Client: The target is a DUF1840 domain-containing protein from Gammaproteobacteria: MLVTFETQAHANITMFGEVAVTLLKLMGLSGTVPGALLAADVPAALERLRQAVAEQSDVPLDPAREPAAKDTGEERHVSLGHRALPLIKLLEDAAAAGQNVMWDNP

The starting nanobody, numbered sequentially like the target, is: EVQLVESGGGLVQPGGSLTLSCAASGFTVSDYIMAWYRQAPGKKRELVAGIDEYGYLSYMDSVKGRFTISRDNAKNSVYLQMNSLRAEDTAVYYCARMVDGGPGKRTYLHWGQGTLVTVSS

Consultant: All structures and outcomes here are computed predictions, with no experiment to confirm them.

Client: How does mutating the binder's aspartate 100 to tyrosine, in CDR3, fare against the starting design?

Consultant: It is predicted to fare worse, so the start remains the parent. Asp100 lies along target Asn12, Ile13 and Thr14, with hydrogen bonds to Thr14's backbone and side chain. Tyrosine loses these bonds and only grazes that stretch. The binder also shifts, breaking its Gly101 backbone bond to Asn12.

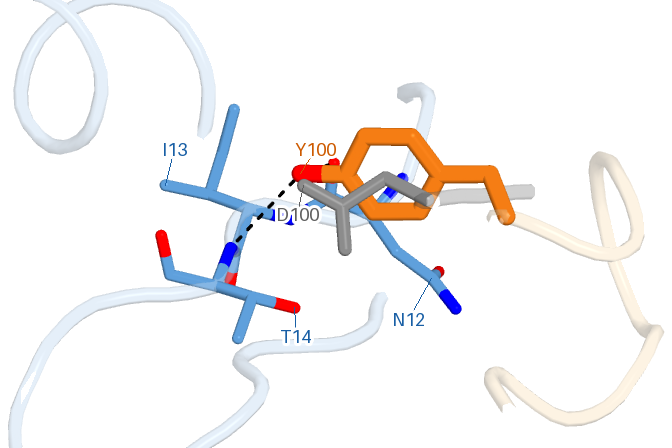
Aspartate 100 to tyrosine, with the old side chain gray, the new one orange, and target Asn12, Ile13 and Thr14 blue. Each close-up shows one of several predicted models, with close polar atoms joined by dashes; a bond that most other predictions lack is treated as absent in the text.

Client: Rank glycine 50 to isoleucine, in CDR2, against the parent: which binds more strongly?

Consultant: The parent, by a large predicted margin. Gly50 just brushes target Phe16, and with isoleucine the binder cannot be placed reliably. There may be no room for a branched side chain.

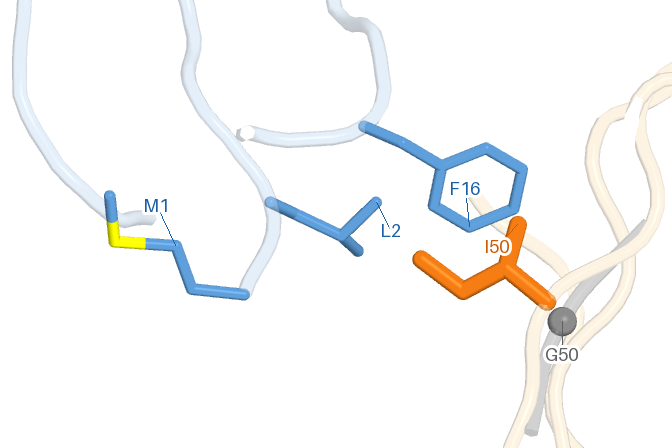
Glycine 50 to isoleucine, overlaid on the parent's pose, with target Met1, Leu2 and Phe16.

Client: Would isoleucine 51 to arginine, next door, tighten or loosen the grip?

Consultant: Tighten it, in the prediction, making this the new parent. Ile51 rests against target Glu66, whereas arginine only skims target Phe16. Elsewhere, binder Leu47 gains contact with Phe16, and binder Tyr54 with target Pro86. The benefit may be indirect, since arginine's own contacts don't explain it.

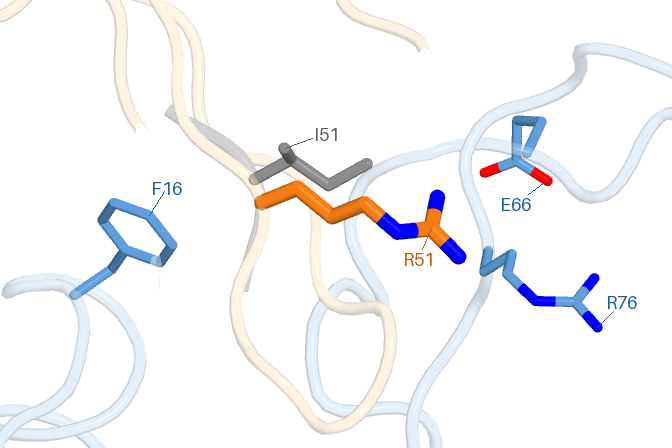
Isoleucine 51 to arginine, with target Phe16, Glu66 and Arg76.

Client: How does glycine 101 to serine, in CDR3, compare with that parent?

Consultant: It is modelled as worse and is dropped. Both residues make a backbone hydrogen bond with target Asn12, so the contacts give no reason. The loop may need a bend that glycine adopts more easily.

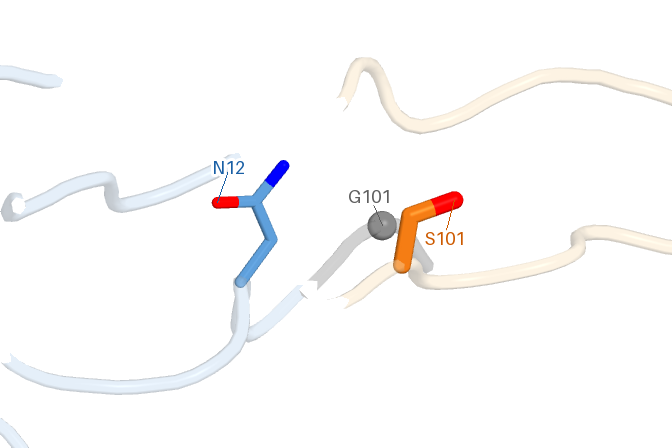
Glycine 101 to serine, beside target Asn12.

Client: Which binds more strongly, the parent or aspartate 100 to phenylalanine?

Consultant: The parent is predicted to be far stronger. Phenylalanine's ring cannot replace aspartate's hydrogen bonds to target Thr14, and no dependable binding arrangement emerges. Together with tyrosine, this suggests the site suits a small polar group better than an aromatic ring.

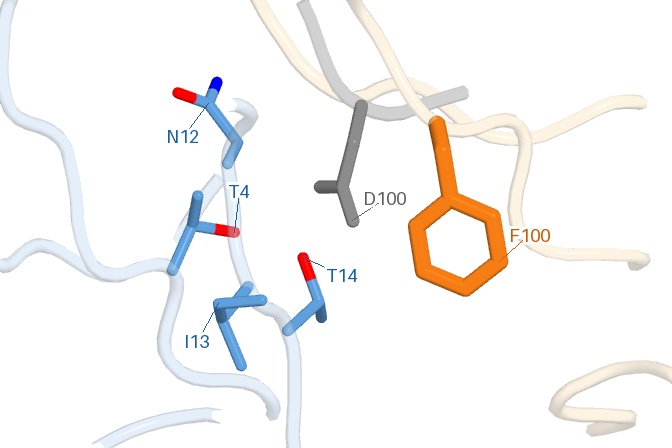
Aspartate 100 to phenylalanine, with target Thr4, Asn12, Ile13 and Thr14.

Client: Would isoleucine 33 to phenylalanine, in CDR1, tighten or loosen the hold?

Consultant: It is expected to loosen it greatly, so Ile33 stays. Isoleucine nestles against Leu2, Thr14 and Phe16 on the target's strands, while the variant has no convincing placement. Both side chains are hydrophobic, so size or shape is the likely problem.

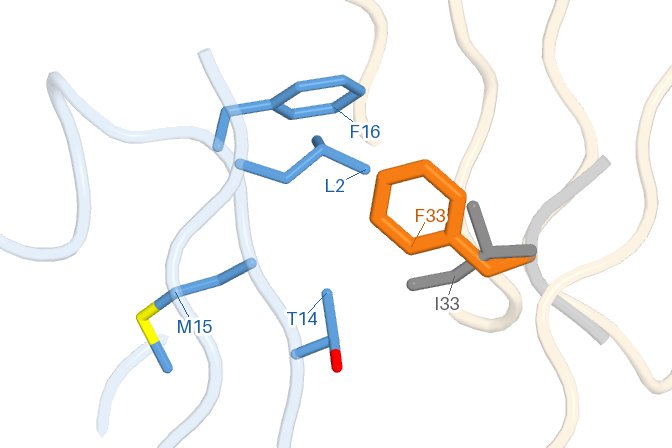
Isoleucine 33 to phenylalanine, with target Leu2, Thr14, Met15 and Phe16.

Client: How does a step combining arginine 51 to threonine and glycine 101 to valine fare?

Consultant: Worse, by prediction, and neither is kept. Position 51 still grazes target Phe16, and Val101 retains the backbone bond to target Asn12. Binder Pro103 trades target Ala11 for Gln8, suggesting a slight loop rearrangement, but neither mutation can be blamed alone.

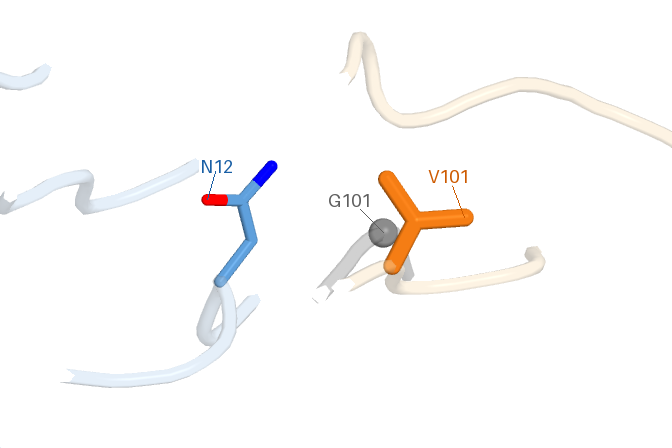
Glycine 101 to valine, beside target Asn12.

Client: Rank leucine 109 to phenylalanine, in CDR3, against the parent.

Consultant: The variant is predicted to bind more strongly and becomes the parent. Leucine scarcely reaches target Leu2, while phenylalanine settles against it. The larger ring plausibly closes a gap between nonpolar surfaces.

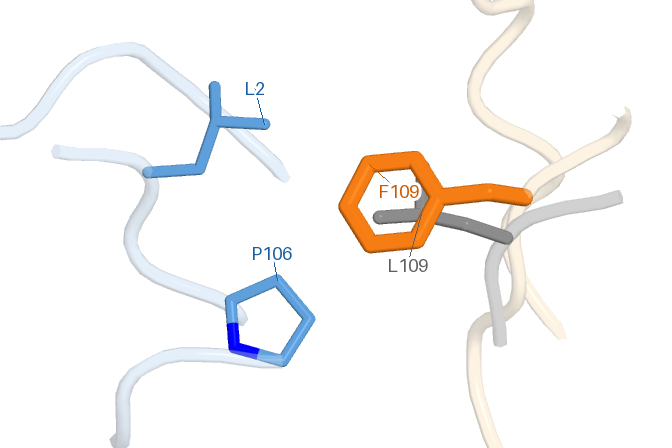
Leucine 109 to phenylalanine, with target Leu2 and Pro106.

Client: Would serine 58 to tryptophan in CDR2, with threonine 107 to serine in CDR3, tighten or loosen the grip?

Consultant: Tighten it, as modelled, and both carry forward. Trp58 keeps serine's contact with target Phe16 but gives up its hydrogen bond to target Glu18. Ser107 preserves the hydrogen bond to target Asn12 and releases target Pro106, which binder Met98 now meets. Binder Leu47 loses Phe16. Tryptophan may cover that aromatic ring better, but the credit belongs to the pair.

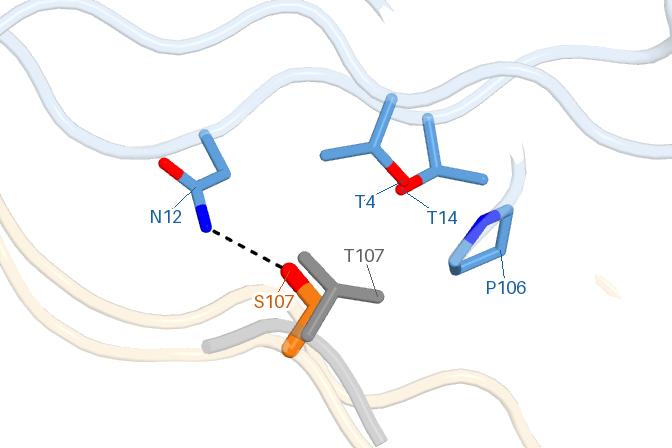
Threonine 107 to serine, with target Thr4, Asn12, Thr14 and Pro106.

Client: How does glycine 50 to glutamate fare against this parent?

Consultant: Far worse in the prediction, so it is discarded. Glycine's light touch on target Phe16 gives way to an uncertain complex. Glutamate probably crowds the site, and burying its charge could add a cost.

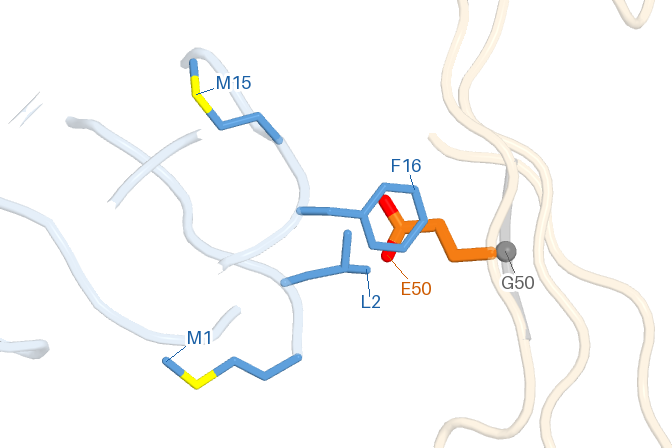
Glycine 50 to glutamate, overlaid on the parent's pose, with target Met1, Leu2, Met15 and Phe16.

Client: Which is stronger, glycine 50 to leucine or the parent?

Consultant: The parent, by a wide computed margin. Leucine would seem a good chemical partner for target Phe16, yet again no trustworthy pose results. With nonpolar and charged replacements both losing, lack of space is the simplest inference.

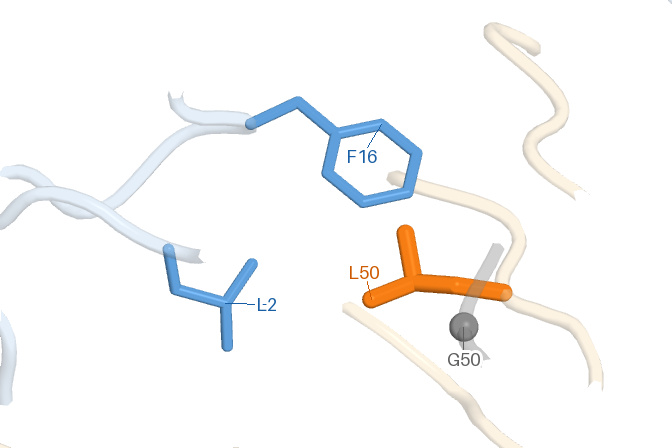
Glycine 50 to leucine, with target Leu2 and Phe16.

Client: Would leucine 57 to proline in CDR2, plus proline 103 to threonine in CDR3, tighten or loosen binding?

Consultant: The prediction is looser binding, so the parent stands. Leu57 leans on target Glu66, while proline finds no consistent partner. Pro103 lies against target His10 and Ala11; threonine meets Ala9 and His10 and hydrogen bonds to Ala11's backbone. Lost packing or altered loop stiffness may outweigh that bond, though the mutations' effects cannot be separated.

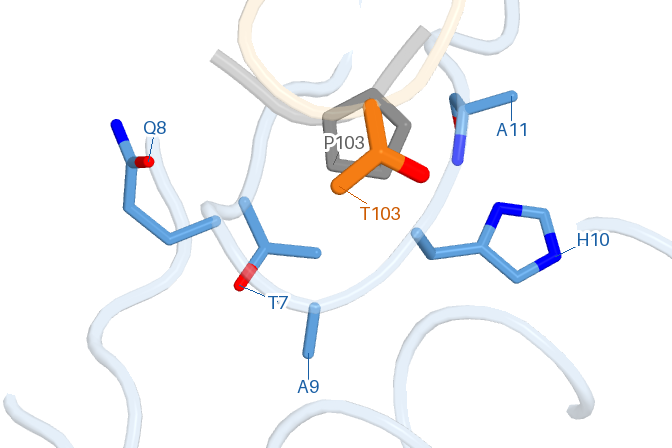
Proline 103 to threonine, with the target stretch from Thr7 to Ala11.

Client: How does glycine 101 to histidine fare?

Consultant: It is predicted to fare worse, and glycine stays. The backbone bond to target Asn12 survives, but binder Pro103 loses target Ala11. As with serine and the valine-containing variant, a side chain here may disturb the loop's shape.

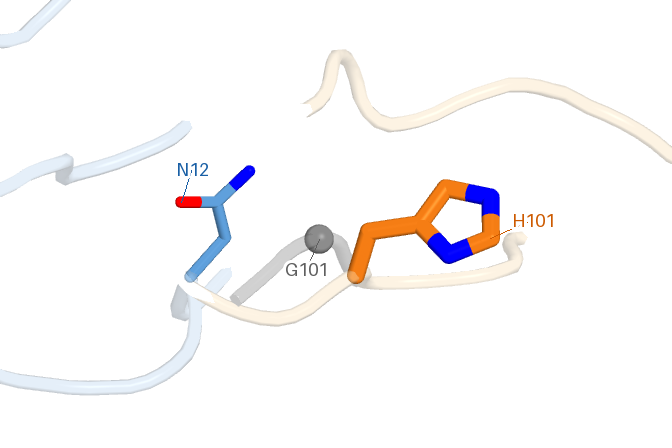
Glycine 101 to histidine, beside target Asn12.

Client: Rank aspartate 52 to glutamate with tyrosine 56 to tryptophan, both in CDR2, against the parent.

Consultant: The parent is expected to bind far more strongly. Glu52 keeps the contact with target Phe16 and the salt bridge to target Arg83, adding Met15 and a hydrogen bond to Phe16's backbone. Trp56 retains target Phe16, Val19 and Asp62 and adds Leu61. These contacts don't explain the loss; touching more of the target need not mean fitting better.

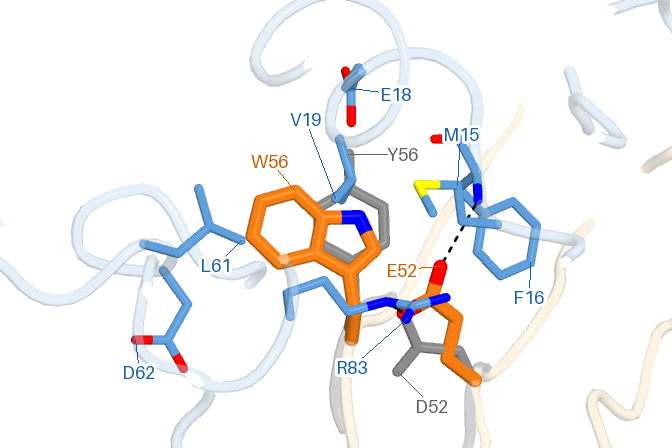
Aspartate 52 to glutamate and tyrosine 56 to tryptophan, with target residues including Phe16, Val19, Asp62 and Arg83.

Client: Would glycine 50 to lysine with tyrosine 59 to histidine, also in CDR2, tighten or loosen the grip?

Consultant: Loosen it sharply, as computed, so neither is adopted. Gly50 and Tyr59 only brush target Phe16 and Glu66, respectively, and the variant has no credible placement. Lysine is the natural suspect given the other mutations at 50, but this step doesn't isolate it.

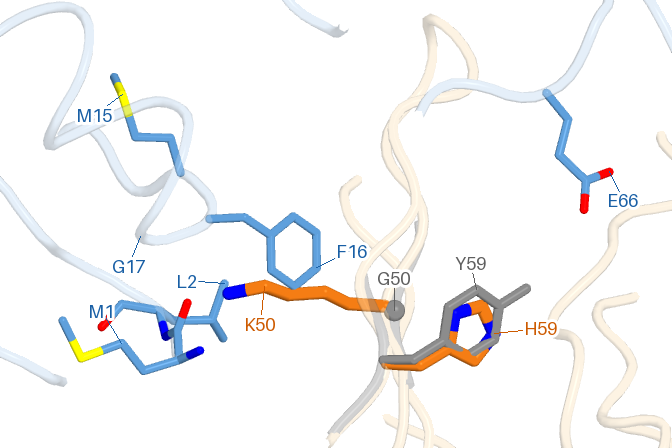
Glycine 50 to lysine and tyrosine 59 to histidine, overlaid on the parent's pose, with target residues including Leu2, Phe16 and Glu66.

Client: How do tryptophan 58 to isoleucine and proline 103 to tryptophan fare together?

Consultant: Far worse in the prediction, leaving the parent unchanged. Ile58 still meets target Phe16, and Trp103 extends beyond target His10 and Ala11 to Gln8 and Ala9. However, the binder shifts. It gains contacts, including its Arg51 with target Glu75, but its Leu47, Tyr56 and Asp100 lose target Met1, Phe16 and Asn12, respectively. That displacement may be the cost, and either mutation could cause it.

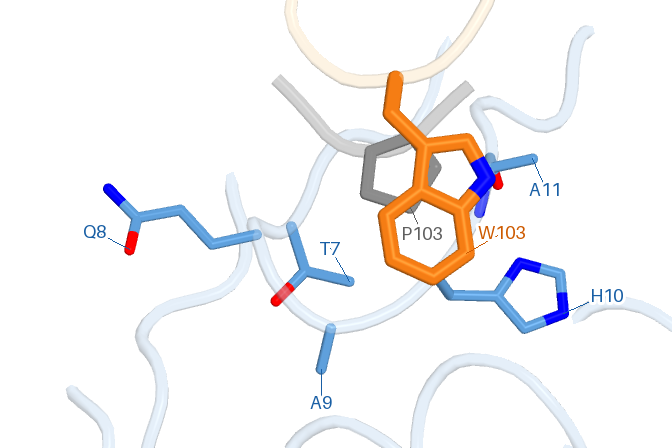
Proline 103 to tryptophan, with the target stretch from Thr7 to Ala11.

Client: Which binds more strongly, the parent or glycine 102 to tyrosine, in CDR3?

Consultant: Neither; the predictions look about equivalent, and the parent is kept. Glycine skims target His10, Ala11 and Asn12, while tyrosine rests against Ala11. Meanwhile, binder Pro103 loses His10 and Ala11, and binder Lys105 loses its backbone bond to Asn12. The gain and losses may cancel.

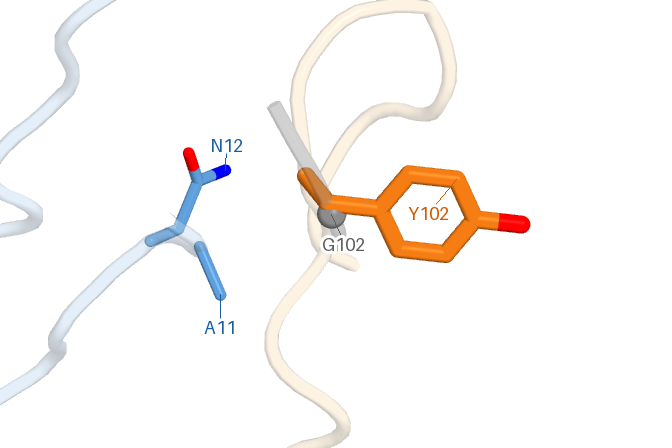
Glycine 102 to tyrosine, with target Ala11 and Asn12.

Client: Which design is best overall?

Consultant: It combines isoleucine 51 to arginine, serine 58 to tryptophan, threonine 107 to serine and leucine 109 to phenylalanine: EVQLVESGGGLVQPGGSLTLSCAASGFTVSDYIMAWYRQAPGKKRELVAGRDEYGYLWYMDSVKGRFTISRDNAKNSVYLQMNSLRAEDTAVYYCARMVDGGPGKRSYFHWGQGTLVTVSS

It is predicted to be far better than the start, with moderate confidence in the interface. In this complex, Arg51 forms salt bridges with target Asp71 and Glu75, which are not seen when it is first introduced.

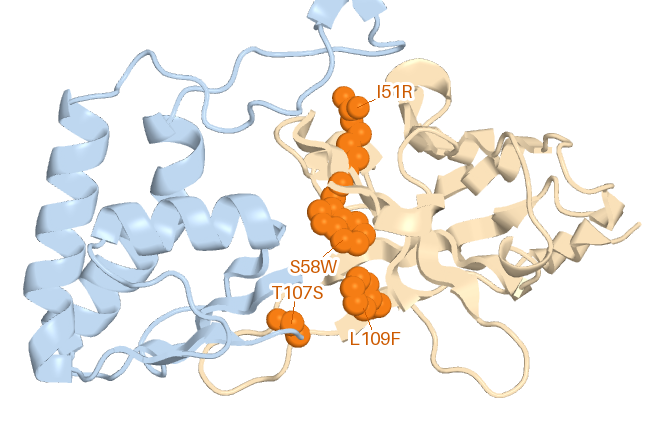
The final complex, with the target pale blue, the binder pale orange and side chains differing from the start as orange spheres.

Client: What does this target want from a binder?

Consultant: The predictions favor well-fitted nonpolar and aromatic side chains over the target's strands: binder Ile33, Tyr56 and Trp58 around Phe16, and Ile33 and Phe109 against Leu2. Trp58's advantage is seen only alongside Ser107.

They also favor polar partners along target Asn12 to Thr14, supplied by binder Asp100, Ser107 and the backbones of Gly101 and Lys105. The preferred design pairs opposite charges too, with binder Asp52 at target Arg83 and Arg51 at the target's acidic loop.

The predictions argue for keeping glycine at binder positions 50 and 101, and against aromatic rings at 33 and 100. They also disfavor enlarging 52 and 56 together, and both combinations that replace Pro103. Added bulk seems useful where it closes a gap, as at 109, provided the surrounding fit survives.